Scientist: A glutamate, charged amid phenylalanines and isoleucines, marks this site on holo-ACP synthase from Caldalkalibacillus. Our binder is a nanobody, numbered sequentially rather than by an antibody scheme.

The target is: MIIGTGIDMIEINRIEYAVLNNKRFIERVLTSSEQEVYKQYPSSKRQVEFLAGRFAAKEACAKAFGTGIGKRMGFQDISVLADRNGKPQLTVSAHILRSLNVEDGDSVRCHVSISHSKELAIAQVIIEG

The starting nanobody is: EVQLVESGGGLVEAGGSLRLSCVASGLTDSIFLMAWFRQVPGQEREFVSHINFIRDDPYYADSVKGRFTISRDNAKNAMYLQMNELKPDDTAVYYCAASVDYYSDATGPDDYDFWGQGTQVTVSS

Folding the sequences together gives this model.
């Protein structure tokens, strides 16, 4: 059963601007594991594209749960890391799911899809319960 | 540390306009979100509008939507609130606020880390 959906789109140049003008931006959006992936990209262009995709995915996730990014669900509560096939896998911290009353009958599964062009990153999240 | 200074308040007749300004100084490269709140004595601070620095996308309380416009000038570390079609119910002390965290739903005072001292807006009938 689908219990929530979210979509988000962000201009990649706005992410690039944020990186240049807010020195904590990367650390606030990305978990430490995601930051390690970020650092491994060979160019700033690829780094910004990765960051924009993760930003959009986390925004979409928070929309799907009905909270938006904020005190109830922040960027650090959401992890989007690729599996061995390169497919992004989205997870939300268990304590956040409990605080939102998403209980155990709740084999909650989060599905994410991320795409981008030269100018935009877009992500969709579907929550299945 | 961030310091916020508001200006532009005053007395205006109903139907008139005012433009509020908020200038930020200090460690401003950590700010992701700035907002306007207002307060009538004896009441809690009420959300008016915010603008985030990532999307540059304004958000408004329903009571002011269509009459107020928030904007910013990143080069001057300044935020503005253009208030048109003012009503006596808009009379309040207006506060500038800033957050070092990104929040898409930040309408509560507890979402903000830094506050100005406020500027009085009085709308006469």
């Amino acid at each position: 059963m689908i219990i929530g959906t979210g979509i988000d789109m962000i201009e990649i140049n706005r992410i690039e601007y944020a990186v240049l003008n807010n020195k904590r931006f990367i650390e606030r959006v990305l978990t430490s594991s995601e930051q390690e992936v970020y650092k491994q990209y060979p160019s700033s262009k690829r780094q910004v594209e990765f960051l924009a995709g993760r930003f959009a995915a986390k925004e979409a996730c928070a929309k799907a749960f009905g909270t938006g990014i904020g005190k109830r669900m922040g960027f650090q509560d959401i992890s989007v890391l690729a599996d061995r096939n390169g497919k992004p896998q989205l997870t939300v911290s268990a304590h956040i799911l409990r605080s939102l009353n998403v209980e155990d009958g709740d084999s909650v599964r989060c599905h994410v899809s991320i795409s981008h062009s030269k100018e935009l990153a877009i992500a969709q999240v579907i929550i299945e319960g | 540390e961030v310091q916020l200074v508001e200006s532009g308040g005053g007395l205006v007749e109903a139907g008139g306009s005012l433009r509020l300004s908020c200038v930020a100084s200090g460690l401003t490269d950590s700010i992701f979100l700035m907002a306007w709140f207002r307060q009538v004595p004896g009441q809690e601070r009420e959300f008016v509008s915010h603008i985030n620095f990532i999307r540059d996308d304004p958000y408004y309380a329903d009571s002011v939507k269509g009459r107020f416009t928030i904007s910013r000038d990143n080069a001057k570390n300044a935020m503005y609130l253009q208030m048109n079609e003012l009503k006596p119910d808009d009379t309040a002390v207006y506060y500038c606020a800033a957050s070092v965290d990104y929040y898409s739903d930040a309408t509560g005072p507890d979402d903000y880390d830094f506050w100005g001292q406020g500027t009085q807006v009085t709308v006469s009938s």

Colleague: Structures and binding verdicts here are all computed predictions, not measurements. Every change is in the nanobody, and the residues it touches are the target's. Each mutant is built on the reference, the best design so far, and compared with it.

Scientist: Take Arg55Asn in CDR2. The arginine forms salt bridges with target Asp8 and Glu59, hydrogen-bonds to Met9's backbone and rests against Ile10. Is the prediction better, worse or a tie?

Colleague: Far worse, with no reliable binding pose. Short, neutral asparagine probably cannot bridge the two acids.

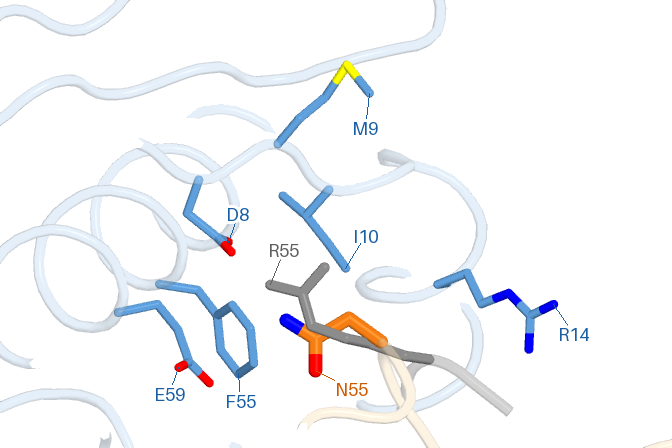
Arg55Asn near Asp8, Met9 and Glu59, with the old side chain gray, the new one orange and target residues blue. These views use one predicted model apiece and draw its polar contacts as dashes; the text follows the consensus of the predictions, so the two can differ.

Scientist: In CDR3, Tyr102 nestles against target Phe55, Glu59, Ile69 and Phe75, hydrogen-bonding to Glu59, while Asp111 pairs with Lys71. Does Tyr102Phe with Asp111Ser improve or spoil predicted binding?

Colleague: It spoils it. Phe102 touches only Phe25, Phe55 and Phe75, and Ser111 has no lasting contact. Either lost polar interaction could be responsible.

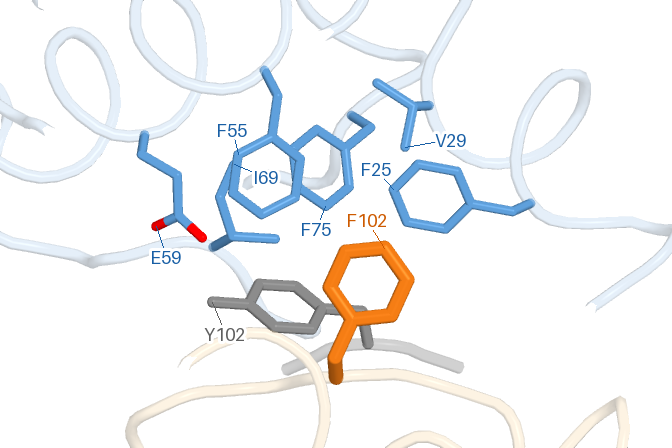
Tyr102Phe amid target Phe25, Phe55, Glu59 and Phe75.

Scientist: Ile54, in CDR2, leans on target Phe25 and Phe55. Which way does Ile54Gln, together with Tyr102Trp in the tyrosine's pocket, push predicted binding?

Colleague: Sharply downward, leaving no trustworthy pose. Glutamine may be too polar for those rings, or tryptophan too bulky; the pair cannot tell us which.

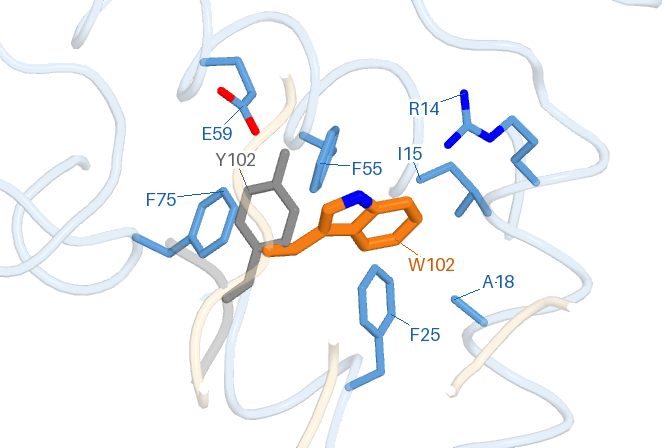
Tyr102Trp with target Phe25, Phe55, Glu59 and Phe75.

Scientist: Tyr102Thr with Asp111Asn alters the Glu59 and Lys71 partners again. Is that predicted to bind worse than the reference?

Colleague: Yes, it is worse. Thr102 reaches only Phe25 and Phe75, and Asn111 touches Lys71 without a salt bridge. The nanobody's Tyr103 gains contact with Ile69, apparently too little to compensate.

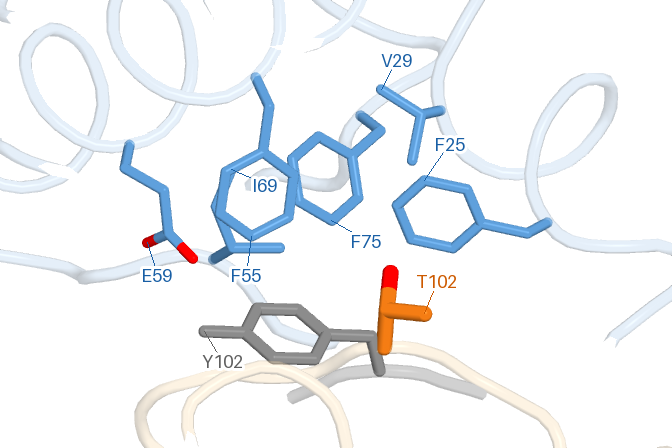
Tyr102Thr among target Phe25, Phe55, Glu59 and Phe75.

Scientist: Tyr103 lies against the target loop at Gly70 and Lys71. How would you label Tyr103Arg?

Colleague: Better, by prediction, so it becomes the reference. Arg103 touches just Lys71, a like charge, and the nanobody's Asp29 loses its salt bridge to Lys23. These contacts don't explain the gain.

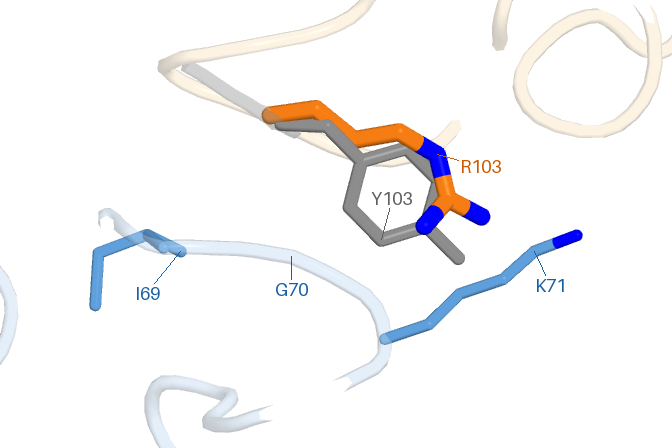
Tyr103Arg beside target Ile69, Gly70 and Lys71.

Scientist: With that arginine against Lys71, does Arg103Glu help or harm modelled binding?

Colleague: It harms it greatly, and no convincing pose emerges. An acid beside a lysine looks attractive, so simple charge pairing does not account for this position.

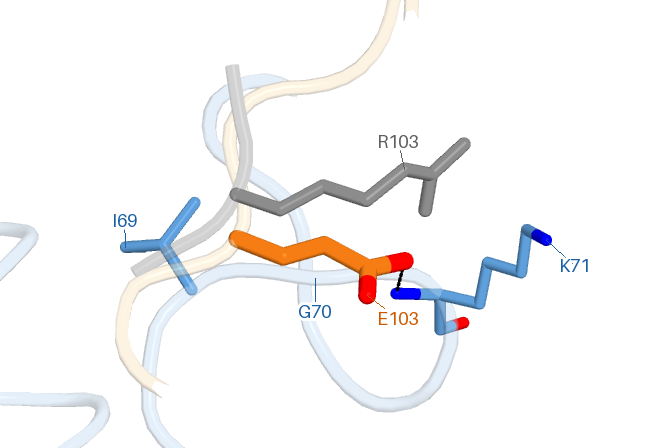
Arg103Glu beside target Ile69, Gly70 and Lys71.

Scientist: Asp29, in CDR1, now only grazes target Asn21, Asn22 and Lys23, while Tyr102 keeps its pocket. Where does Asp29Val with Tyr102Gln send predicted binding?

Colleague: Far downward, without a dependable pose. Losing the ring among the phenylalanines is a plausible cause, but the valine may contribute.

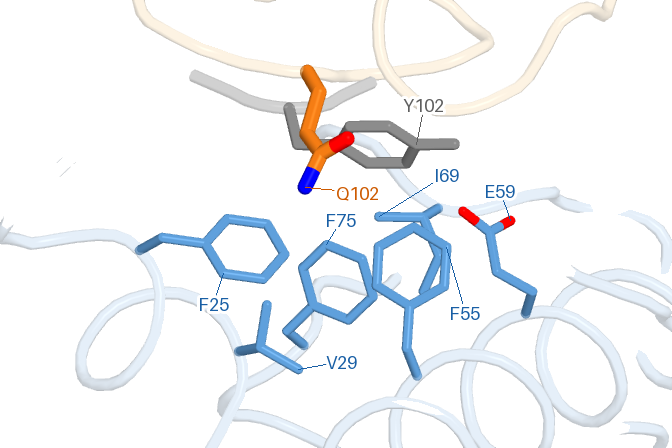
Tyr102Gln near target Phe55, Glu59, Ile69 and Phe75.

Scientist: Arg55 still spans target Asp8 and Glu59. Is Arg55Gln expected to bind worse?

Colleague: Yes, far worse, and the pose is again uncertain. Glutamine is longer than asparagine but equally neutral, suggesting that this spot needs arginine's charge, its reach, or both.

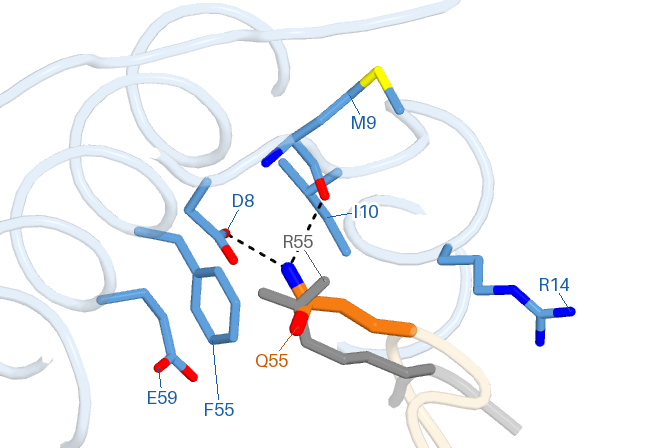
Arg55Gln near target Asp8, Met9, Ile10 and Glu59.

Scientist: Ile54Val trims the side chain lying on target Phe25 and Phe55. What is the predicted verdict: better, worse or level?

Colleague: Better, and it joins Arg103 in the reference. Val54 keeps both rings, adds Ala18 and hydrogen-bonds through its backbone to Arg14, which the nanobody's Asp56 now touches too. In CDR1, Asp29 and Ile31 gain backbone hydrogen bonds to Lys23 and Asn22. The smaller side chain may let the loops settle closer.

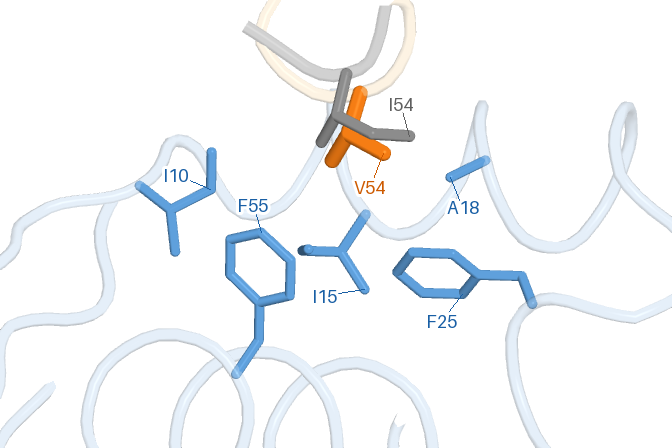
Ile54Val among target Ala18, Phe25 and Phe55.

Scientist: Tyr102Phe alone removes the hydroxyl from the residue bonded to target Glu59. Does predicted binding benefit or suffer?

Colleague: It suffers badly, with no credible pose. This isolates the hydroxyl, whose hydrogen bond probably anchors the ring. The earlier double mutant fell less, but on a different reference.

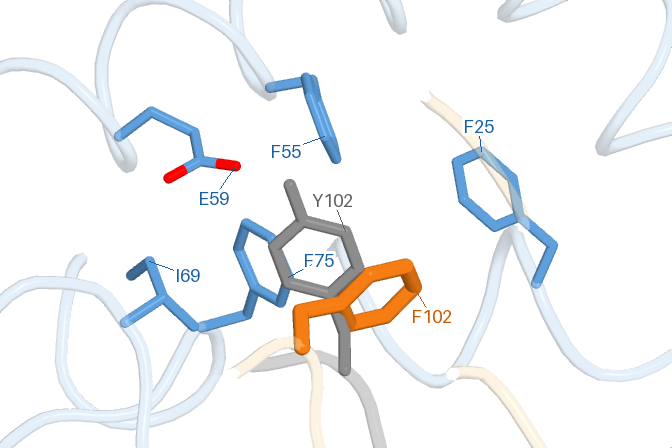
Tyr102Phe with target Phe55, Glu59, Ile69 and Phe75.

Scientist: Asp110, in CDR3, hydrogen-bonds through its backbone to target Lys71. In which direction does Asp110Ser move modelled binding?

Colleague: It stays about level, so the reference keeps aspartate. Serine makes the same backbone bond, which presumably explains the indifference.

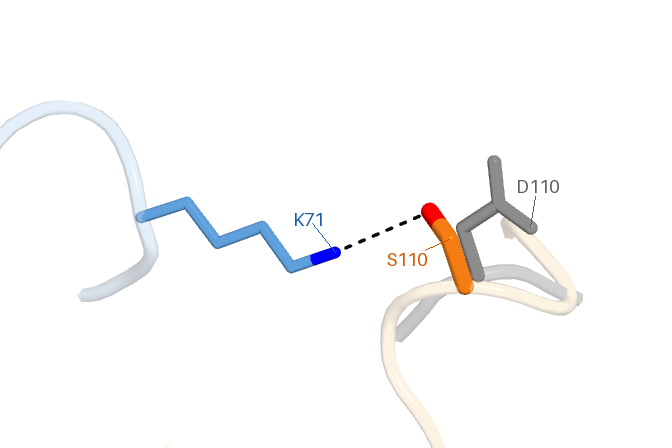
Asp110Ser next to target Lys71.

Scientist: Ser30, in CDR1, brushes target Asn22, Lys23 and Arg24, while Pro58, in CDR2, has no regular contact. Is Ser30Thr with Pro58Thr predicted to be worse?

Colleague: No, it is better, and both changes are carried forward. Thr30 sits against Lys23 and Arg24, while Thr58 still makes no stable contact. The added methyl at position 30 may help, but replacing proline could also relax CDR2, so neither gets sole credit.

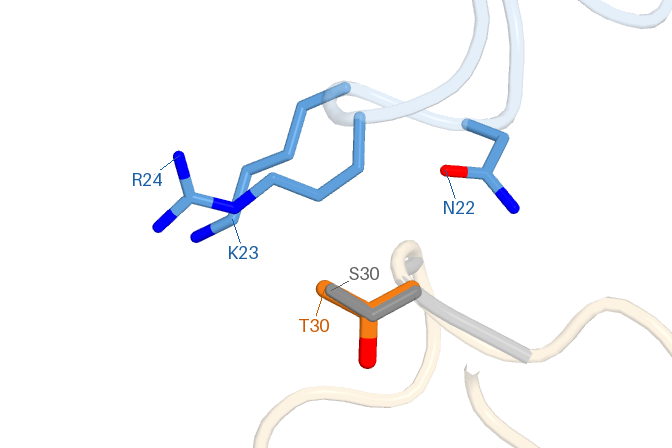
Ser30Thr beside target Asn22, Lys23 and Arg24.

Scientist: Asp29 now holds target Lys23 through packing, a salt bridge and a backbone hydrogen bond. How does the prediction rate Asp29Tyr?

Colleague: Much worse. Tyr29 finds no steady partner, the nanobody's Thr30 slips from Lys23 and Arg24 to Asn22, and its Ile31 loses the bond to Asn22. Trading the acid for a large ring seems to dislodge CDR1.

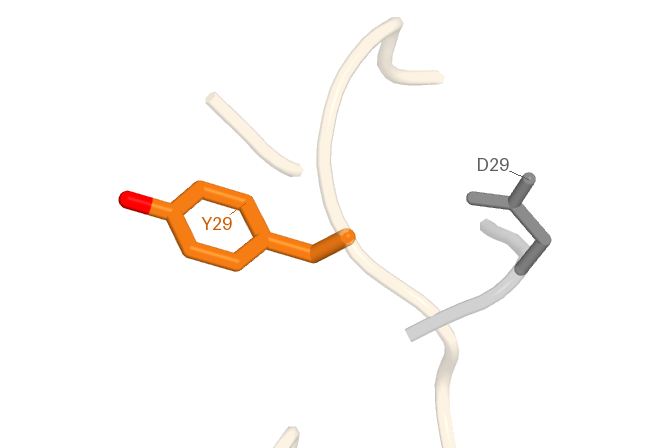
Asp29Tyr, with the old binder overlaid on the new pose and no target residue near enough to draw.

Scientist: Val100, in CDR3, now just skims target Arg28. Does Val100Lys strengthen or weaken predicted binding?

Colleague: It weakens it. Lys100 hardly touches Arg28 either, though their like charges may repel. Farther off, the nanobody's Phe53 and Val54 lose backbone bonds to Arg14 while its Arg55 gains one, hinting at a shifted fit.

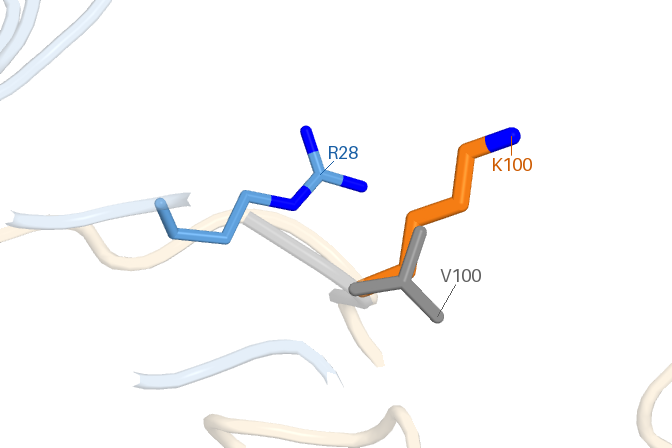
Val100Lys near target Arg28.

Scientist: Asp29Gly removes the side chain that pairs with target Lys23. Which way does predicted binding go?

Colleague: Downward. Gly29 scarcely meets Asn21, Asn22 and Lys23, while the nanobody's Thr30 loses Lys23 and its Val54 loses Ala18. Glycine adds no bulk, so the missing acid or extra flexibility is the likely trouble.

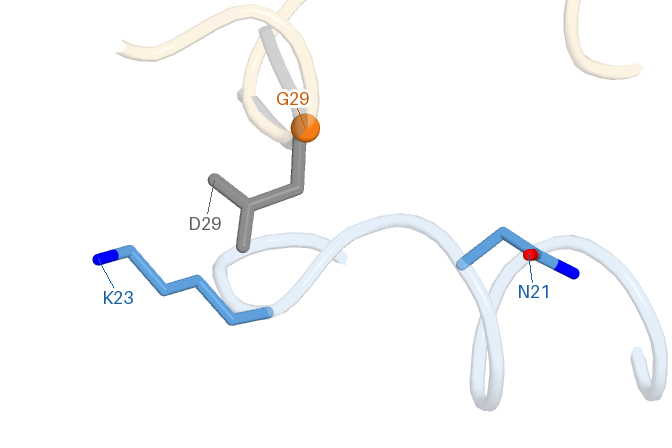
Asp29Gly near target Asn21 and Lys23.

Scientist: Asp29Trp with Asp101Gln replaces that Lys23 partner and the CDR3 acid paired with target Arg28. Is this mutant predicted to fall below the reference?

Colleague: Yes, far below. Trp29 touches Lys23 and makes a backbone bond to Asn22, but Gln101 only grazes Arg28, and the nanobody's Thr30 loses Lys23. Both salt bridges disappear, and their shares of the loss cannot be separated.

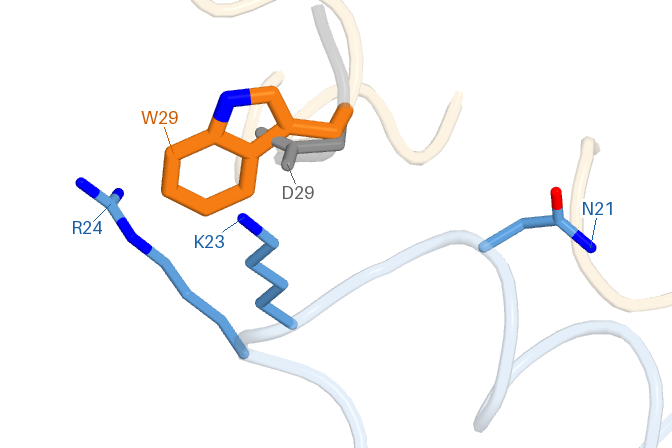
Asp29Trp near target Asn21, Lys23 and Arg24.

Scientist: Which design comes out best overall?

Colleague: The one carrying Ser30Thr, Ile54Val, Pro58Thr and Tyr103Arg. It is predicted to bind far better than the start, with a confidently modelled interface.

Its sequence is: EVQLVESGGGLVEAGGSLRLSCVASGLTDTIFLMAWFRQVPGQEREFVSHINFVRDDTYYADSVKGRFTISRDNAKNAMYLQMNELKPDDTAVYYCAASVDYRSDATGPDDYDFWGQGTQVTVSS

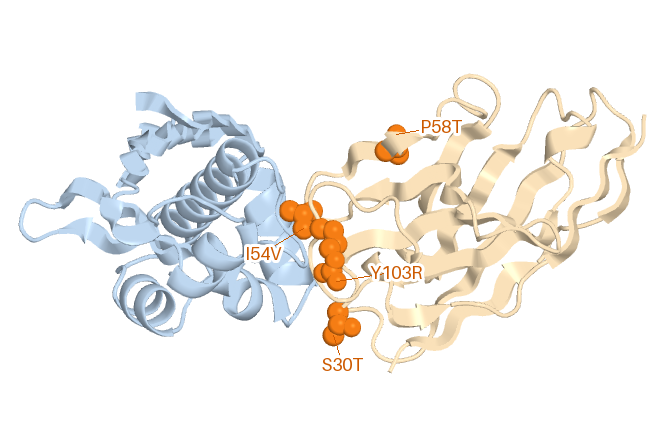
The final complex, with the target pale blue, the binder pale orange and side chains differing from the start as orange spheres.

Scientist: What does this target want from a binder?

Colleague: The predictions favor two anchors around target Glu59: arginine at binder position 55, also reaching Asp8, and tyrosine at 102, with its ring among hydrophobic residues and its hydroxyl on the glutamate. They favor a compact hydrophobic valine at 54 against Ala18, Phe25 and Phe55, and aspartate at 29 facing Lys23. The binder's Phe32, Asp101 and Ser104 also hold the modelled interface, at Phe25, Arg28 and Ile69 respectively, though none is tested alone. Arginine at 103 is preferred for unclear reasons, the threonines at 30 and 58 are supported only together, and the backbone contact at 110 tolerates serine.

The predictions argue against neutral amides at 55, dropping the hydroxyl at 102, replacing the acid at 29, and putting lysine at 100 or glutamate at 103.